# A helical minibinder against a Chryseobacterium DUF4369 protein

A leucine on a surface loop was the most distinctive residue of this site, offering a hydrophobic knob just beyond an aspartate and a lysine. It belonged to the target, a DUF4369 domain-containing protein from an unclassified Chryseobacterium, and the starting binder was a helical protein of 93 residues. All structures here were computed, and every verdict on binding was a prediction from a modeled interface, with nothing measured.

Target sequence: MKKILLSSMLIVSCLAFGQKIKLKDDKVYVDDKECLSYKSKVSVRNSFFTLDGKPVFYIDVIIVDSKLGVDGSYEKVSFADSEEISTTRNEYSRKAIILQLIEMGVIENCKFNPDRIKDYVKRYNQNFEKSIVRHSY

Starting binder: NEEKKAKKLFKKFKKELKKLLKEVKKNLPILQSDSKEAIKFRKKFQVLVVEYKEVMNSSDDDNPPTVKQVKILMKLLKEATKAMEKVKKKAAQ

That leucine was the target's L68, and the binder gathered L28, F41, R42 and F45 around it. From there the binder's second helix ran across the target's strand residues I63 and V61 toward its S43 and R94. Each mutant was built on, and compared with, the best design so far, called the working design. All mutations were in the binder.

## L31→A/D34→N/F41→L/K43→R

The mutant L31→A/D34→N/F41→L/K43→R ranked about level with the start, which remained the working design. Residue 34 traded its salt bridge with the target's K67 for a hydrogen bond, and the smaller L41 lost steady contact with the target's L68, which residue 31 only grazed in either form. Meanwhile R43 came to rest against the target's I63. Gains and losses may have canceled, or each may have mattered little.

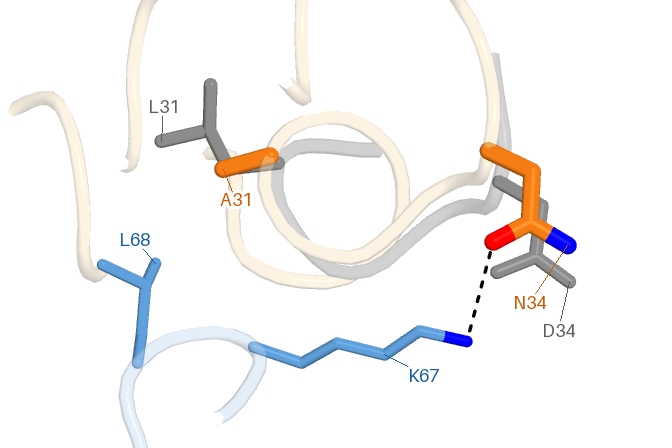
D34→N and L31→A near the target's K67 and L68, with old side chains in gray, new ones in orange and target residues in blue. The close-ups each come from a single predicted structure, whose polar contacts are dashed; the text counts only contacts that most of the models share.

## E54→K

E54→K was predicted to diminish binding sharply. The glutamate, on helix 2, had lain against the target's S43, S93 and R94, with both a salt bridge to R94 and a hydrogen bond to its backbone. With lysine, the binder could not be placed reliably, plausibly because a positive charge now faced that arginine.

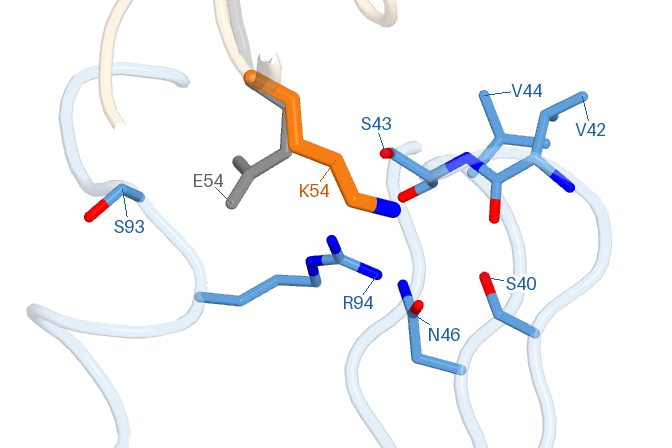
E54→K overlaid on the earlier pose, near the target's S43, S93 and R94.

## K8→R/Q46→K/K53→M/E54→M

K8→R/Q46→K/K53→M/E54→M made a much poorer predicted binder, with no dependable docking. K8 had made no lasting contact, but Q46 had touched the target's I63 and G72, K53 had hydrogen-bonded to the backbone of its N90, and E54 had paired with its R94. With so much of helix 2 altered at once, no single mutation could be blamed.

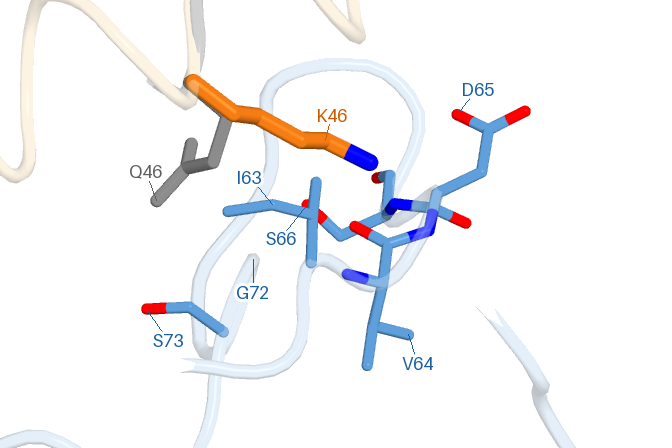
Q46→K overlaid on the earlier pose, near the target's I63, D65 and G72.

## L31→Y

L31→Y left predicted affinity essentially unchanged and was not kept. Like the leucine before it, the tyrosine on helix 1 only brushed the target's L68. This position seemed to lie at the rim, where an aromatic ring found little extra surface to cover.

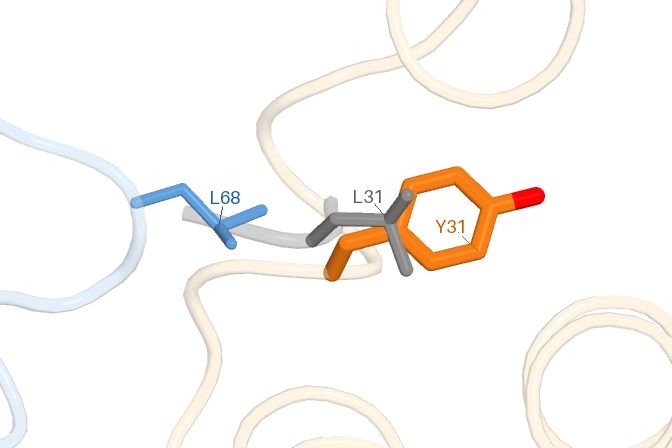
L31→Y beside the target's L68.

## R42→K

Despite preserving the charge, R42→K ranked far lower. Near the start of helix 2, the arginine had formed a salt bridge with the target's D65 while lying against its K67 and L68. Lysine gave no trustworthy pose, suggesting that the site needed arginine's reach or its flat guanidinium group, which can donate hydrogen bonds and pack at the same time.

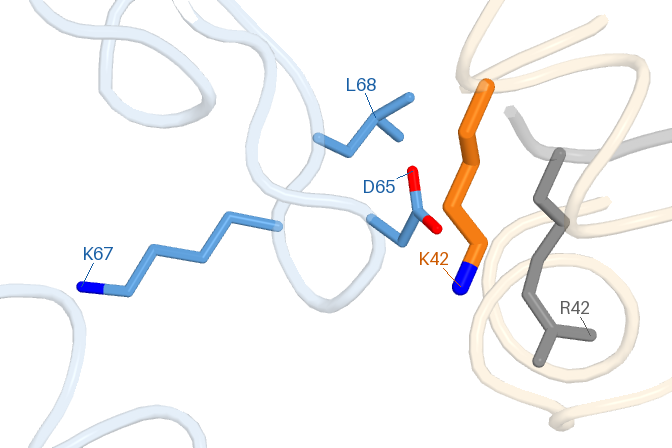
R42→K with the target's D65, K67 and L68.

## R42→M

R42→M was expected to reduce affinity greatly, and the placement of the binder again became uncertain. Methionine could in principle have supplied nonpolar contact with the target's L68, but it had nothing to offer the carboxylate of D65. A long, greasy side chain was apparently not enough.

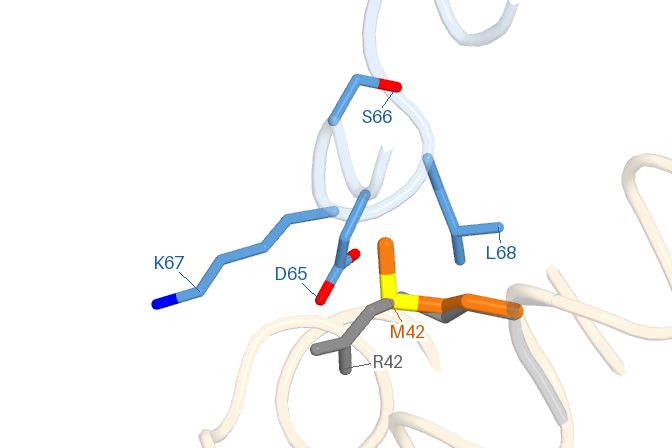
R42→M overlaid on the earlier pose, near the target's D65, K67 and L68.

## R42→G

The R42→G mutant was also a far poorer predicted binder, without a convincing pose. Glycine removed both the charge that had met the target's D65 and the bulk that had met its K67 and L68. It may have loosened the helix as well, although the lysine and methionine results suggested that losing arginine was harmful in itself.

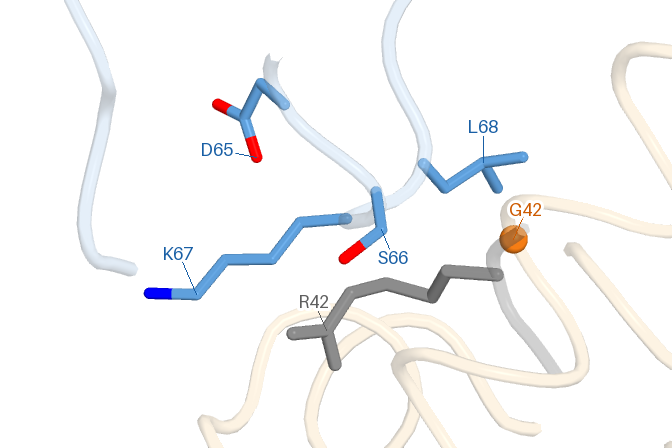
R42→G with the target's loop from D65 to L68.

## K53→R/S58→E/D60→E

K53→R/S58→E/D60→E was predicted to boost binding and became the working design. R53 kept the lysine's hydrogen bond to the target's N90 backbone, and added packing and hydrogen bonds across N90 and E91. At the end of helix 2, where serine had scarcely reached the target's K95, E58 lay against K95 and L23 and formed a salt bridge with R94. In the following loop, E60 paired with the target's K95, whereas the shorter aspartate had held no steady contact.

Long acidic side chains seemed well suited to this basic patch, though the credit could not be divided among the mutations. Elsewhere, the binder's N63 met the target's K22, and the binder's E54 now sat close to a like charge, the target's E75.

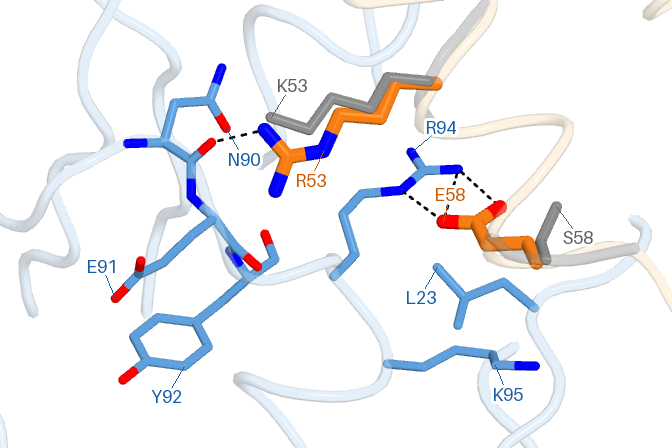
K53→R and S58→E with the target's L23, N90, E91, R94 and K95.

## Q46→G/E54→R/E60→R/I72→H

Q46→G/E54→R/E60→R/I72→H ranked far below the new working design and had no reliable pose. Arginines replaced the acids beside the target's R94 and K95, probably turning attraction into repulsion. Glycine also removed the side chain that had covered the target's I63, while I72, on helix 3, had been only a marginal neighbor of its V42.

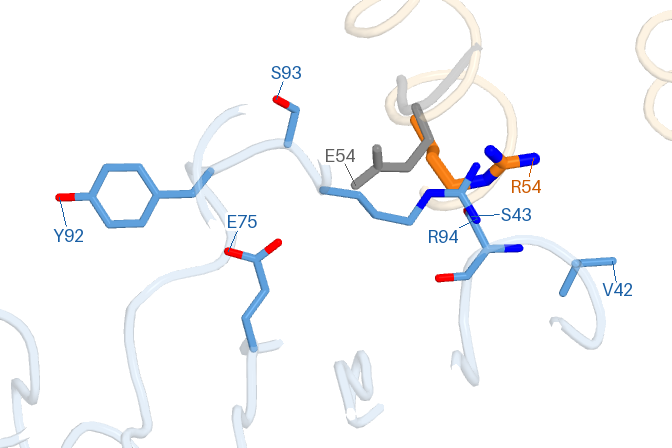
E54→R overlaid on the earlier pose, near the target's S43, E75 and R94.

## E54→M

On its own, E54→M was expected to enhance affinity, and it was carried forward. Methionine packed against the target's S43 and Y92, giving up the hydrogen bond to the R94 backbone but also removing the like charge near E75. The binder's R53 exchanged its hydrogen bonds with the target's N90 for contact with Y92, and its Q46 left the target's G72 and bonded to the V64 backbone.

With the binder's E58 now pairing with R94, an acid at 54 had probably become dispensable, and a neutral side chain avoided repulsion from either E75 or R94. The same methionine had appeared in a much poorer mutant earlier, but with other mutations and without E58.

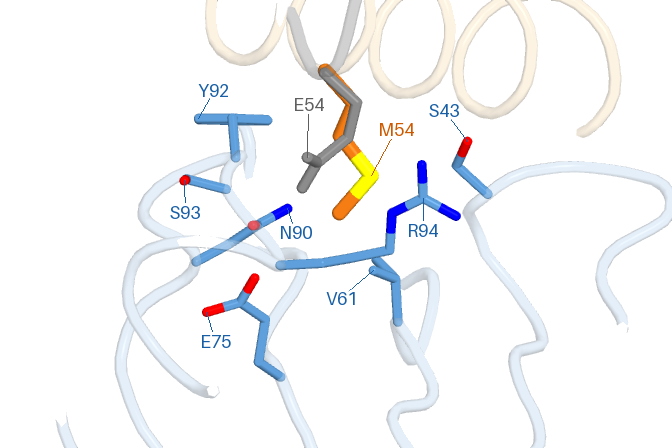
E54→M among the target's S43, E75, Y92 and R94.

## D34→Y/V47→F/E58→K

A large drop in binding was predicted for D34→Y/V47→F/E58→K, which found no dependable position on the target. D34 had paired with the target's K67, V47 had packed against its I63, and E58 had gripped its R94 and K95 through side chain and backbone. Reversing the charge at 58 was a likely liability, but crowding by phenylalanine or loss of the K67 bridge could also have contributed.

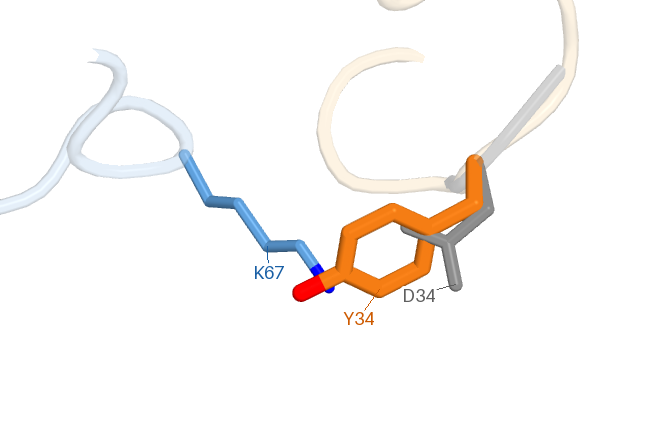
D34→Y overlaid on the earlier pose, beside the target's K67.

## R42→E/K43→L/E60→H/L76→M

R42→E/K43→L/E60→H/L76→M ranked much lower, and here the binder shifted. E42 still touched the target's K67 but lost D65 and L68, and the binder's L28, Q32 and F41 let go of that loop too, while its Q46 moved to the target's S66 and G69. L43 lost the lysine's contact with the target's Y137, H60 hardly reached its K95, and M76 kept the packing against its V42. The shift was consistent with R42 holding the loop in register, though this mutant did not isolate that effect.

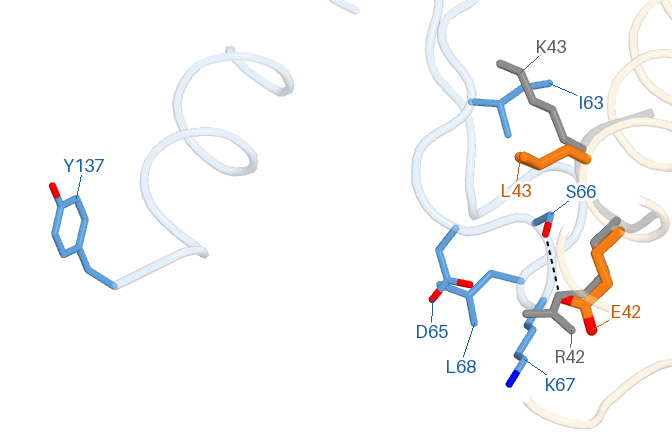
R42→E and K43→L near the target's D65, K67, L68 and Y137.

## F41→Q/F45→E/V47→S/E58→M

F41→Q/F45→E/V47→S/E58→M was expected to reduce affinity severely, and its docking was uncertain. Both phenylalanines had packed around the target's L68 and V47 against its I63, so polar replacements probably left those hydrophobic side chains poorly covered. Methionine at 58 also forfeited the salt bridge with the target's R94.

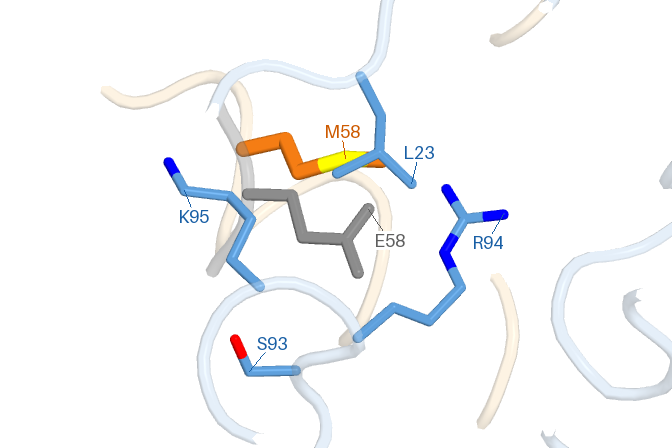
E58→M overlaid on the earlier pose, near the target's L23, R94 and K95.

## R42→Q/Q46→D/I72→G

R42→Q/Q46→D/I72→G gave a far poorer predicted binder that could not be positioned with confidence. Glutamine could not reproduce the salt bridge with the target's D65. Q46 had covered the target's I63 and hydrogen-bonded to its D71 and V64 backbone, and a shorter, acidic residue seemed a bad match for that setting. I72 had only skirted the target's K41 and V42.

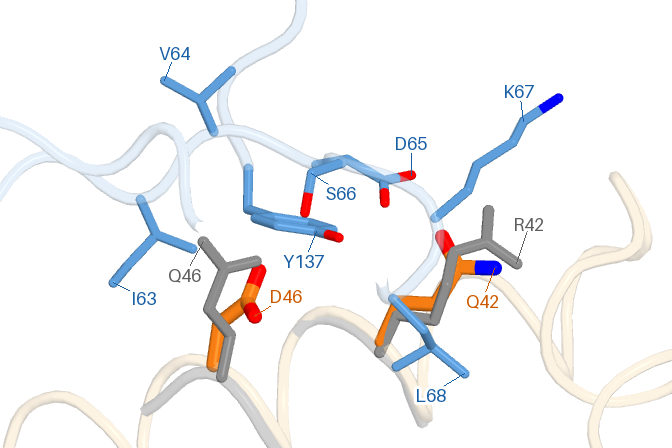
Q46→D and R42→Q overlaid on the earlier pose, near the target's I63, V64, D65 and L68.

## L28→I/F41→M/F45→S/E51→V

The combination L28→I/F41→M/F45→S/E51→V ranked far lower, with no credible pose. Residues 28, 41 and 45 had all packed against the target's L68, and serine in particular offered little nonpolar surface. E51 had hydrogen-bonded to both the side chain and backbone of the target's S43, which a valine side chain cannot do. Either loss might have explained the result.

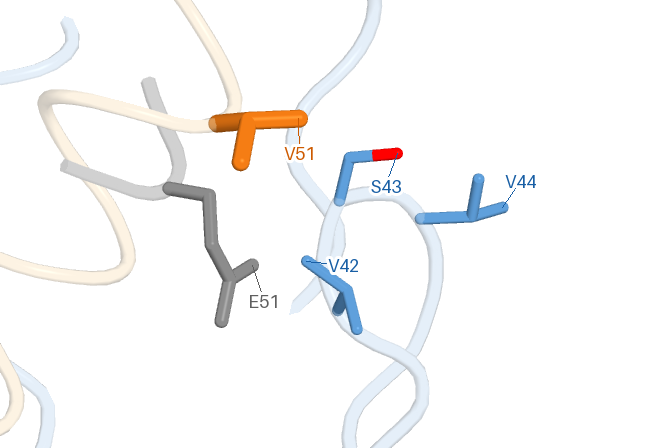
E51→V with the target's V42, S43 and V44.

## L31→D/Q46→N/V50→R/D62→E

L31→D/Q46→N/V50→R/D62→E was predicted to diminish binding greatly and yielded no reliable complex. V50 had nestled among the target's V44, V61 and Y92, a hydrophobic spot that probably could not accommodate a long, charged arginine. Asparagine also shortened residue 46, and aspartate put a charge near the target's L68. D62→E at least retained the charge that had paired with the target's K20 and K22.

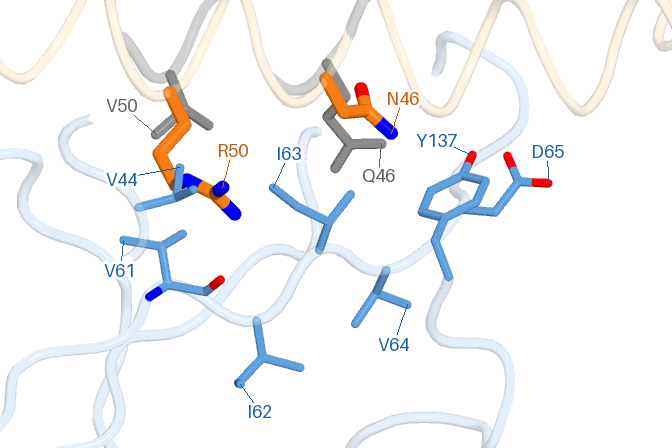
Q46→N and V50→R overlaid on the earlier pose, near the target's V44, V61 and I63.

## R42→P/Q46→H/E51→R/D62→N

R42→P/Q46→H/E51→R/D62→N was a much poorer predicted binder, again lacking a dependable pose. Proline removed the partner of the target's D65 and may have distorted helix 2. The other mutations replaced the residues bonded to the target's V64 and S43 and neutralized the acid facing its K20 and K22, so the causes could not be separated.

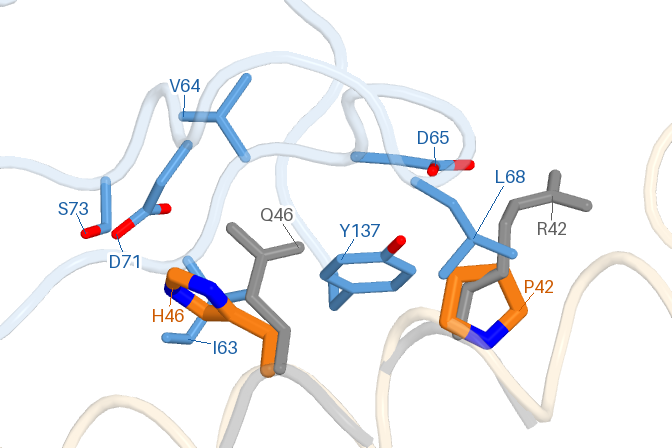
Q46→H and R42→P overlaid on the earlier pose, near the target's I63, D65, L68 and D71.

## Q32→E/I39→K/K43→Y/I72→V

Q32→E/I39→K/K43→Y/I72→V ranked higher and became the working design. E32, on helix 1, packed against the target's K67 and L68, and its hydrogen bond went to the backbone of L68 instead of K67. Y43 lay on the target's I63, where the lysine had touched Y137. K39 also left the target's Y137 and only grazed its D65, while V72 stayed peripheral.

Aromatic cover for I63 and an acid near K67 were plausible benefits, but neither was tested alone. The binder also lost D34's salt bridge and R42's packing with the target's K67, and Q46's bond to the V64 backbone, so the contacts only partly explained the gain.

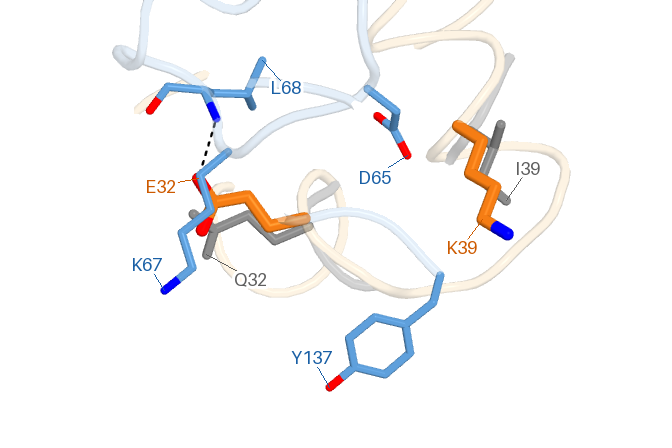
Q32→E and I39→K near the target's D65, K67, L68 and Y137.

## The final design and what the target favored

The best design carried Q32→E/I39→K/K43→Y/K53→R/E54→M/S58→E/D60→E/I72→V. It ranked far higher than the start, and its interface was modeled with confidence.

Final binder: NEEKKAKKLFKKFKKELKKLLKEVKKNLPILESDSKEAKKFRYKFQVLVVEYRMVMNESEDDNPPTVKQVKVLMKLLKEATKAMEKVKKKAAQ

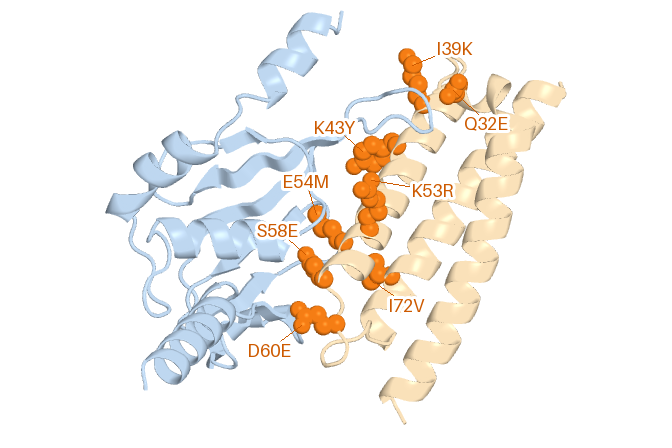
The whole final complex, with the target in pale blue, the binder in pale orange and side chains that differ from the start as orange spheres.

The predictions most clearly favored arginine at binder position 42, paired with the target's D65 and lying against its L68; even lysine was no substitute. They favored hydrophobic cover for L68 from the binder's L28, F41 and F45, with some latitude at 41 and at the peripheral position 31. In the middle, the binder's Y43, Q46 and V47 covered the target's I63, a compact V50 fitted among its V44, V61 and Y92, and E51 hydrogen-bonded to its S43. Support for these positions came from combined mutations and was less direct.

At the far end, the predictions favored the binder's R53 and a neutral M54 against the target's Y92, glutamates at 58 and 60 facing its R94 and K95, and an acid at 62 near its K20. They argued against replacing R42, putting positive charge at 54, 58 or 60, and placing small polar or charged residues at the hydrophobic positions 45, 47 and 50.